Substitutions in a minibinder for calcium/calmodulin-dependent protein kinase type II

A phenylalanine sits on a helix of the target, with several binder side chains gathered around its ring. Beside it runs a loop of mixed nonpolar and polar residues. The target is calcium/calmodulin-dependent protein kinase type II from Ascaridoidea, possibly a single domain of it, and the 69-residue minibinder meets it mainly through three strands. Every structure and outcome here is a computational prediction, and none comes from an assay.

Target sequence: MACVGDDALTFCSIAAQKQEIVRVTQQLLDAISCKDYESYSKLCDPSMTCFEPEALGNLIEGMDFHKFYFDNNTAVRGPKIHTTLLNPNVHLMGDEGACIAYIRLTQFIDRNGEARSRQAQETRVWQKRNGRGWVCIHLHRTGAPSSVNTADCHQ

Starting binder: GVYVEITPDEIKVFFDDDDRIFVLRFEEIVKITGDPDAEVRSAQVLDGYLLIFVKNKNGRIKAVPVKLN

Predicted complex (target, then binder):
């Protein structure tokens, strides 16, 4: 199909779908930055799975691990954590699945009043749900841990 | 720092600058999870909590946060 034909409509639909995946990912990251667990959890499957440095190599299921970070992160002082989504790349898997990879830049003021910057690599798998839109079903995070305290808050 | 020891019966947390030892018995983990077949895979201390990674009877791993104070 030409640009106005079936192939052009398919290409435009694919680009729009990829932009939607970037948008919902940014929406999720904004919920984290605002410490808004309710908005965050609405974008996640209740059985969401996760690899995370602080999970010590375990594949974690469920939202309790994520809620812990919203409830117990007291490392920042003052205003909200600022999060930037860098270099997103979206892979569509039919009309109802997508995988996005990106660098997550987190900027905050630590408890000593100093500006800090952390980077993490994240891959998220999204699935379209009837009547709900897109939900995240899996996260793989490397680099900086979800806690912004420091790397030496562990043994 | 902090040292975590896991045995079949309990988890102990030792603090470098404190003679205090925090002890969590396996029976308490069963109470918290509601799963008598719970298997502790690992644990660490984060932000004043003991985070326990527990495998349930279905082979799935959940994080169980327990406040140290």
């Amino acid at each position: 199909m030409a640009c106005v034909g079936d192939d052009a409509l398919t290409f435009c639909s694919i680009a729009a779908q990829k932009q939607e995946i970037v948008r919902v990912t940014q929406q999720l990251l904004d919920a984290i930055s605002c410490k808004d667990y309710e908005s965050y959890s609405k974008l996640c499957d209740p059985s969401m799975t996760c690899f995370e440095p602080e999970a010590l190599g375990n594949l974690i299921e469920g939202m309790d691990f994520h809620k812990f970070y919203f409830d117990n992160n007291t490392a920042v002082r003052g205003p909200k954590i600022h999060t930037t989504l860098l270099n997103p790349n979206v892979h569509l898997m039919g009309d109802e699945g997508a995988c996005i990879a990106y660098i997550r830049l987190t900027q905050f003021i630590d408890r000593n009043g100093e500006a800090r910057s952390r980077q993490a690599q994240e891959t998220r798998v999204w699935q379209k749900r009837n009547g709900r839109g897109w939900v995240c079903i899996h996260l793989h995070r490397t680099g900086a841990p979800s806690s912004v305290n420091t790397a030496d808050c562990h043994q | 720092g902090v040292y975590v020891e896991i045995t079949p019966d309990e988890i102990k947390v030792f603090f470098d600058d404190d003679d205090r030892i925090f002890v969590l018995r396996f029976e308490e983990i069963v109470k918290i999870t509601g799963d008598p077949d719970a298997e502790v895979r690992s644990a660490q201390v984060l932000d004043g909590y003991l985070l326990i990674f527990v495998k349930n009877k279905n082979g799935r791993i959940k994080a169980v946060p327990v406040k140290l104070n």

That phenylalanine is the target's Phe68. Each step makes substitutions in the template, the best binder so far, and is compared with it.

Binder Gln44, on strand 4, hydrogen-bonds to the backbone of target Glu54 and rests against target Leu56. What does Q44I do?

Result: The modelled interaction gets stronger, and this design becomes the template. Ile44 keeps the Leu56 contact without the hydrogen bond, while binder Phe53 loses touch with Leu56. A branched, nonpolar side chain probably suits both the strand and the neighboring leucine.

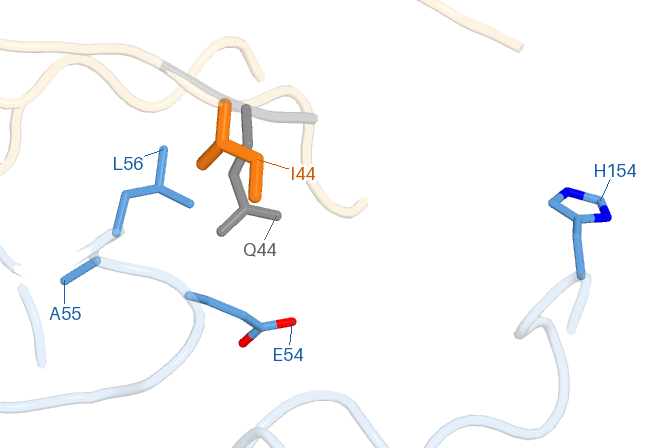
Q44I beside target Glu54, Ala55 and Leu56, with the old side chain gray, the new one orange and target residues blue. These views use one predicted model apiece and draw its polar contacts as dashes; the description keeps to bonds found in a majority of the models.

Binder Ile44 touches target Leu56. Phe53, on strand 5, lies against target Glu54, Ala55, Ile60 and Phe65, and binder Ala63, on strand 6, also meets Phe65. How do I44V, F53Y and A63R fare together?

Result: The design scores far below the template and yields no reliable binding arrangement. A hydroxyl and a long charged side chain may fit poorly around target Phe65, but the substitutions cannot be judged separately.

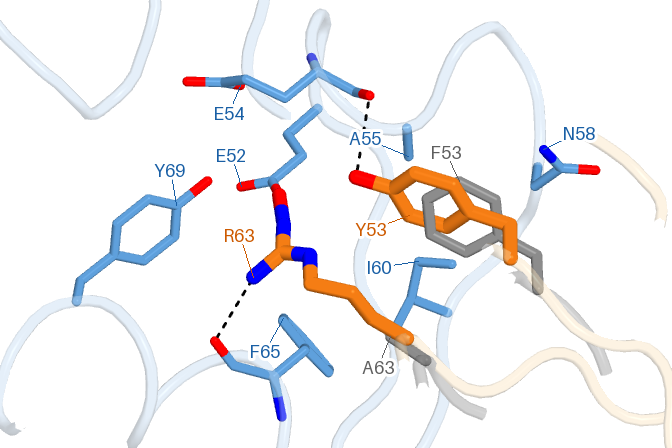
F53Y and A63R near target Ala55, Ile60 and Phe65.

Binder Leu46 contacts target Glu54, Phe68 and Tyr69, Leu51 contacts target Phe65 and Phe68, and Arg60 forms a salt bridge with target Glu61. What follows from L46A, L51Y and R60W?

Result: The combination is strongly disfavored by the calculation, which cannot place the binder with confidence. Shrinking one leucine, enlarging the other and removing the salt bridge could each contribute.

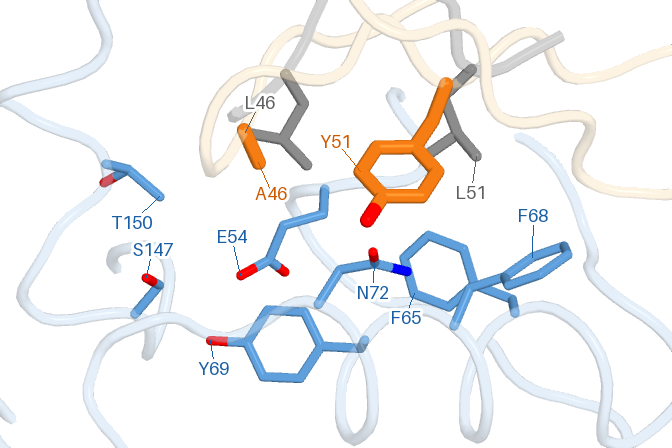
L46A and L51Y near target Phe65, Phe68 and Tyr69.

Binder Tyr49 lies against target Phe68 and hydrogen-bonds to target Asn72. Binder Lys62 only grazes target Ile60 and Glu61, and Pro65 touches target Phe68. Where do Y49H, K62R and P65I lead?

Result: The modelled interface improves greatly, and all three pass into the template. His49 retains Phe68 but gives up Asn72, Arg62 makes a salt bridge with Glu61, and Ile65 reaches target Asp64 as well as Phe68. Binder Leu46 loses target Tyr69. Charge pairing may help, as may replacing proline, which is usually awkward in a strand, but no substitution earns the credit alone.

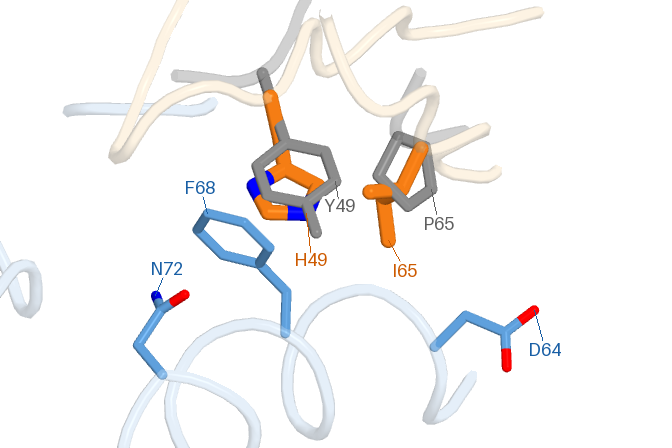
Y49H and P65I with target Asp64, Phe68 and Asn72.

Binder Leu46 now rests on target Glu54 and Phe68. What is the effect of L46E by itself?

Result: This design is expected to be a weaker binder, so leucine stays. Glu46 contacts target Phe68 and Tyr69 and hydrogen-bonds to target Ser147, but it also brings its negative charge close to Glu54. Repulsion and the loss of a nonpolar side chain plausibly outweigh the new bond.

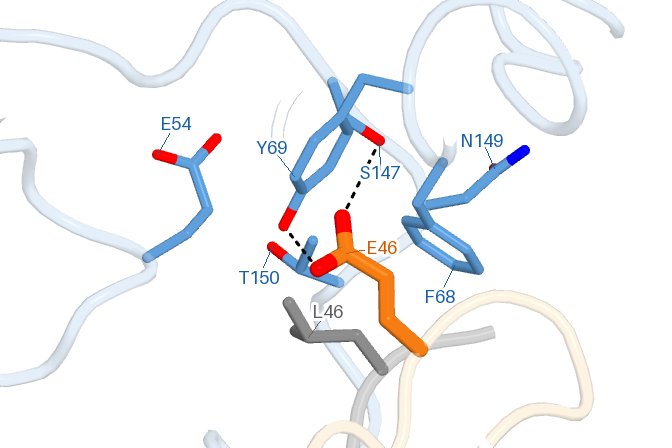
L46E among target Glu54, Phe68, Tyr69 and Ser147.

Binder Arg41 brushes target Asn58. Ile61 lies against target Asn58 and Ile60, with a backbone-to-backbone hydrogen bond to target Glu61, and Ala63 touches target Phe65. What happens with R41E, I61W and A63V?

Result: The modelled interaction gets much weaker. Glu41 has no stable partner, Trp61 keeps the old contacts and adds target Leu59, and Val63 still meets Phe65. Binder His49 gains a hydrogen bond to target Asn72, but Arg62 loses its salt bridge. The bulkier side chains may unsettle strand 6.

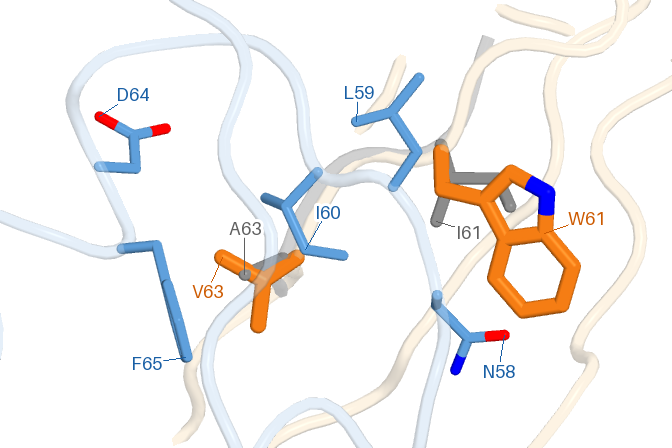
I61W and A63V near target Asn58, Leu59, Ile60 and Phe65.

Binder Leu51 touches target Phe65 and Phe68, Phe53 touches target Glu54, Ala55, Ile60 and Phe65, and Arg41 skims target Asn58. How does the calculation treat R41M, L51F and F53M?

Result: They are heavily disfavored, and no dependable complex emerges. All the new side chains are nonpolar, which suggests that shape matters here as well as hydrophobicity.

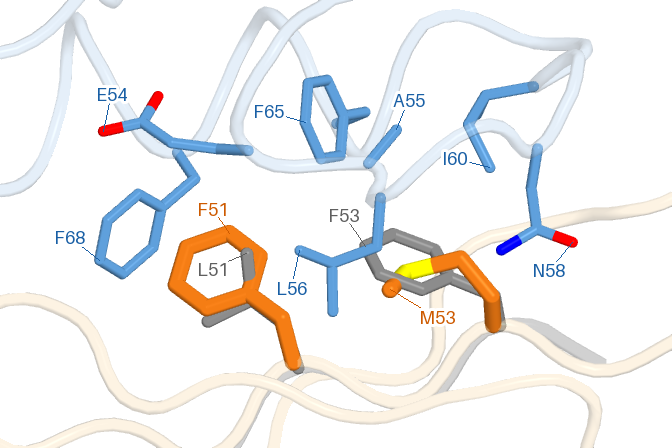
L51F and F53M near target Ile60, Phe65 and Phe68.

Binder Ala43 just reaches target Leu56, the loop residue Asp47 touches target Asn72, and Ile65 contacts target Asp64 and Phe68. What comes of A43K, D47L and I65N?

Result: The modelled interface deteriorates sharply. Lys43 remains marginal, while Leu47 spreads over target Phe68, Asn72, Asn73 and Ser147. Asn65 keeps only Phe68, and binder Ile44 loses a contact with target Glu54. A polar residue beside the Phe68 ring may cost more than the loop gains.

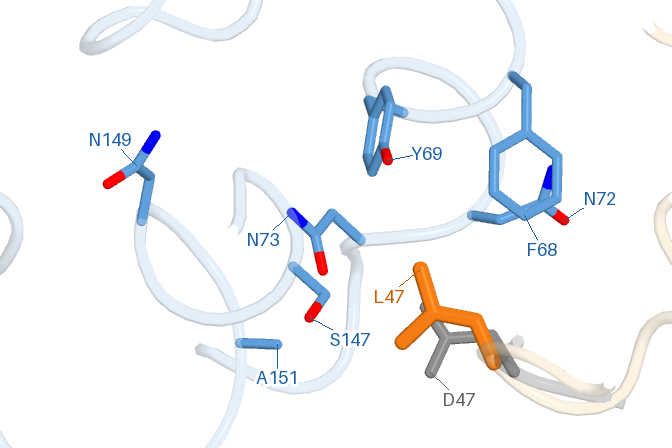
D47L with target Phe68, Asn72, Asn73 and Ser147.

Binder Ile44 contacts target Glu54 and Leu56, Ile61 contacts target Asn58 and Ile60, and Ile65 contacts target Asp64 and Phe68. How do I44L, I61Q and I65V compare?

Result: The design is expected to be a much weaker binder. Leu44 keeps both partners. Gln61 preserves the backbone bond to target Glu61 but loses Ile60, Val65 loses Asp64, and binder Arg62 loses its salt bridge. Thinner packing along strand 6 is a likely cause.

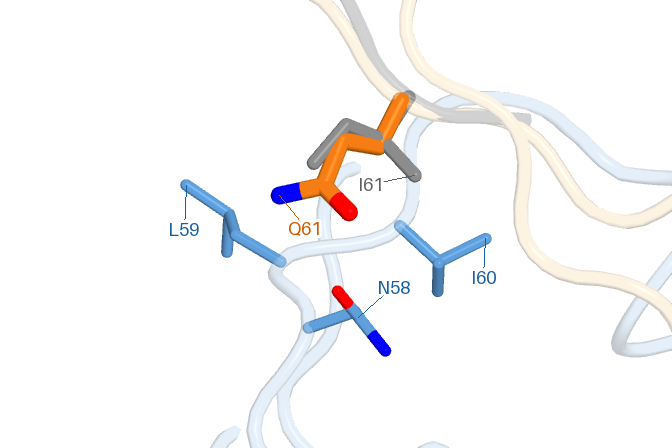
I61Q beside target Asn58, Leu59 and Ile60.

Binder Phe53 and Ile61 both lean on target Ile60, while Ile65 lies on target Asp64 and Phe68. What do F53Y, I61M and I65R bring?

Result: The variant scores far below the template, with no trustworthy placement on the target. Tyr53 has now appeared twice with this outcome, which casts suspicion on its hydroxyl, though other substitutions accompany it each time.

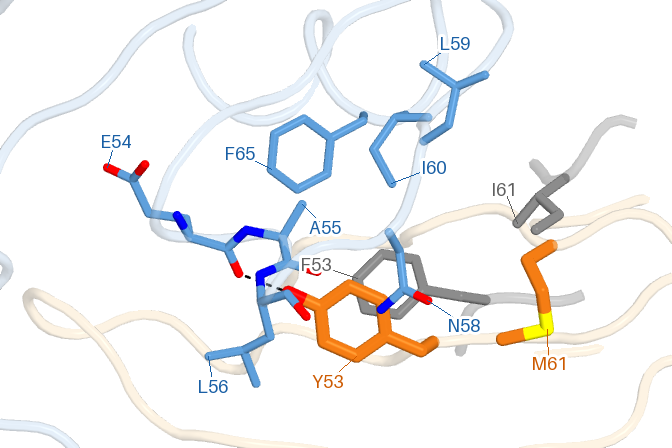
F53Y and I61M near target Asn58, Ile60 and Phe65.

Binder Glu5 and Glu39 have no lasting contact with the target, and Ser42 hydrogen-bonds to target Asn58. What is the outcome of E5R, E39V and S42G?

Result: The calculation favors the design, and all three enter the template. None of the new residues holds a steady target contact. Binder Phe53 regains target Leu56, while Arg62 draws back from target Glu61. The contacts do not explain the gain, which might reflect the binder's fold or overall charge.

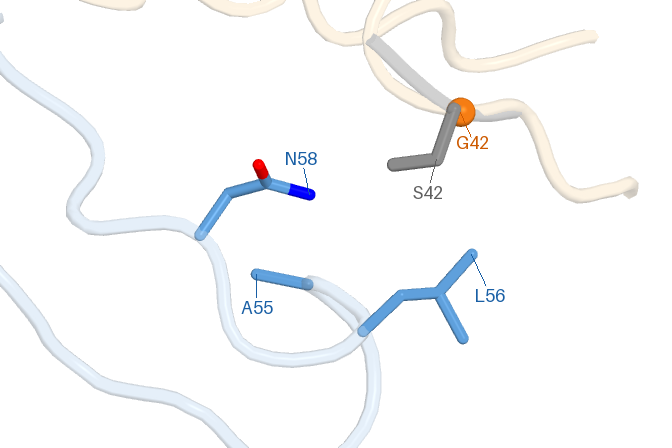
S42G near target Ala55, Leu56 and Asn58.

Binder Asp17 makes no steady target contact, Leu46 touches target Glu54, Phe68 and Tyr69, and Asp47 touches target Asn72. What do D17E, L46E and D47F do?

Result: The design scores about level with the template, which is retained. Glu17 stays out of the interface, Glu46 hydrogen-bonds to Tyr69, and Phe47 covers Phe68, Tyr69, Asn72 and Asn73 on the target. Since L46E alone was disfavored in the previous template, the new aromatic packing may be offsetting its cost.

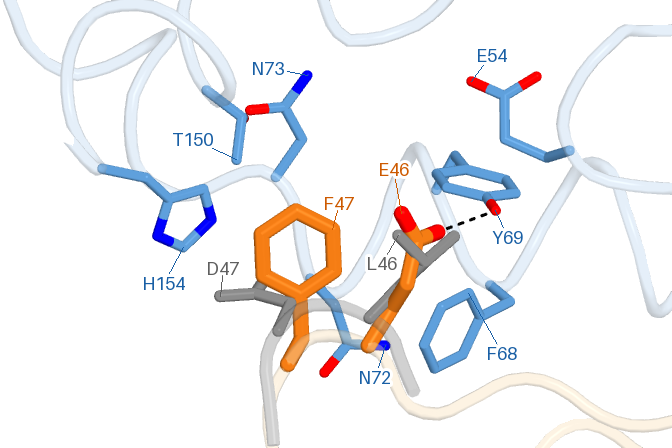
L46E and D47F with target Glu54, Phe68, Tyr69, Asn72 and Asn73.

Binder Leu46 and Asp47 start from those same contacts, and Ile61 lies against target Asn58 and Ile60. What if L46E and D47F come with I61V?

Result: The modelled interaction is essentially unchanged, and the template stands. Phe47 covers the same patch, and Glu46 bonds to target Tyr69 while lying near the like charge of target Glu54. Val61 loses Asn58 but keeps Ile60 and the backbone bond, so a smaller branched residue seems tolerable in this setting.

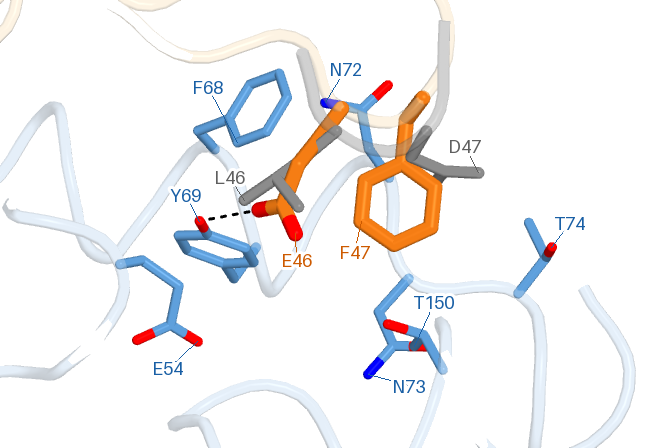
L46E and D47F near target Glu54, Phe68, Tyr69 and Asn72.

Binder Leu46 sits against target Glu54, Phe68 and Tyr69, and Ile61 against target Asn58 and Ile60. Arg62 now only skirts target Ile60, Glu61 and Gly62. How are L46W, I61L and R62T received?

Result: They are strongly disfavored, and the binder's position becomes uncertain. Tryptophan may be too large for position 46, and leucine branches differently from isoleucine, but neither explanation is tested alone.

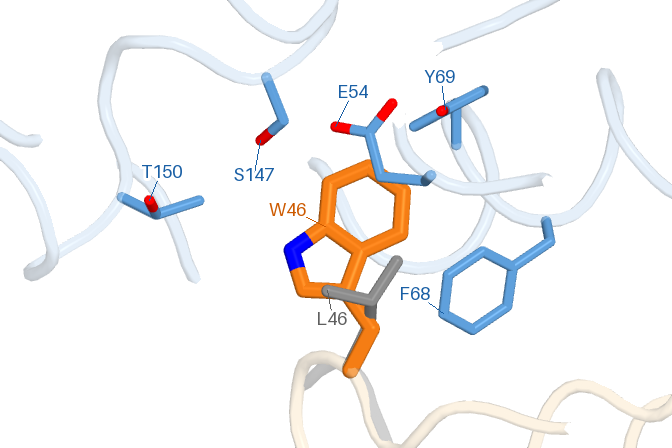
L46W among target Glu54, Phe68 and Tyr69.

Binder Phe53 contacts target Ala55, Leu56, Ile60 and Phe65, Ala63 contacts target Phe65, and Ile65 contacts target Asp64 and Phe68. What follows from F53L, A63V and I65F?

Result: The modelled interface deteriorates greatly. Leu53 touches only Ala55 and Asn58 on the target, Val63 adds Ile60, and binder Phe65 keeps the isoleucine's partners. The loss of the ring that spans the target's loop and helix is a plausible cause.

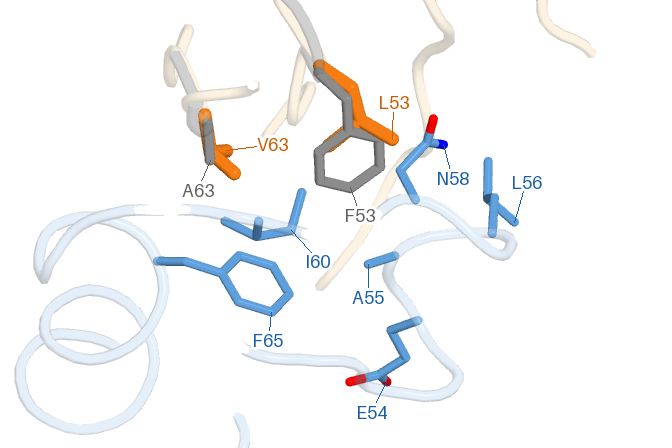
F53L and A63V near target Ala55, Asn58, Ile60 and Phe65.

Binder Asp47 touches target Asn72, Phe53 occupies the patch around target Ile60 and Phe65, and Arg60 pairs with target Glu61. What happens with D47A, F53D and R60Y?

Result: A far weaker binder is expected, and no convincing bound structure appears. Putting a carboxylate on a nonpolar patch and removing a salt bridge could both be costly.

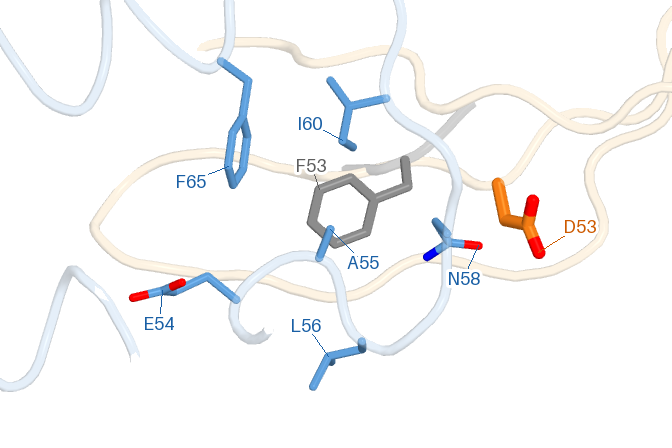
F53D near target Ala55, Leu56, Ile60 and Phe65.

The best design overall carries Q44I, Y49H, K62R, P65I, E5R, E39V and S42G. It scores far above the starting binder, and its interface is predicted with confidence.

Final binder: GVYVRITPDEIKVFFDDDDRIFVLRFEEIVKITGDPDAVVRGAIVLDGHLLIFVKNKNGRIRAVIVKLN

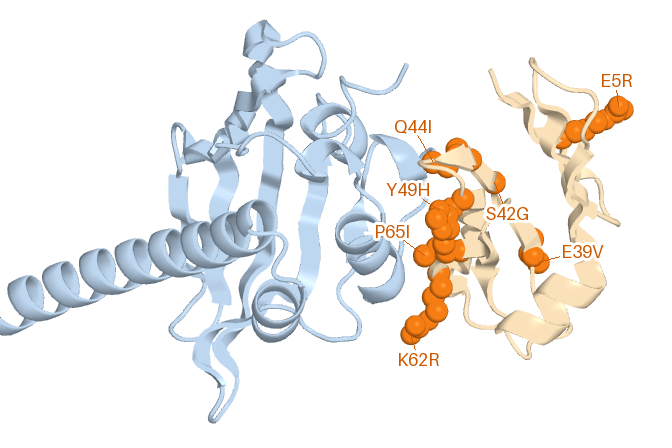
The final complex, with the target pale blue, the binder pale orange and side chains that differ from the start as orange spheres.

What, then, does this target want? The predictions favor a mostly nonpolar strand surface, with binder Leu46, His49, Leu51 and Ile65 around target Phe68, Ile44 against target Leu56, and the Phe53 ring and small Ala63 against target Phe65. Position 61 suits isoleucine, or perhaps valine, packed on target Ile60 with its backbone bonded to target Glu61. At the edge, binder Arg60 pairs with that glutamate and Arg41 hydrogen-bonds to target Asn58.

The predictions disfavor an uncompensated negative charge at binder position 46. They also argue against replacing Phe53, Leu51 or Arg60, enlarging Ala63, or putting polar side chains at positions 61 and 65, although these warnings all rest on combined substitutions.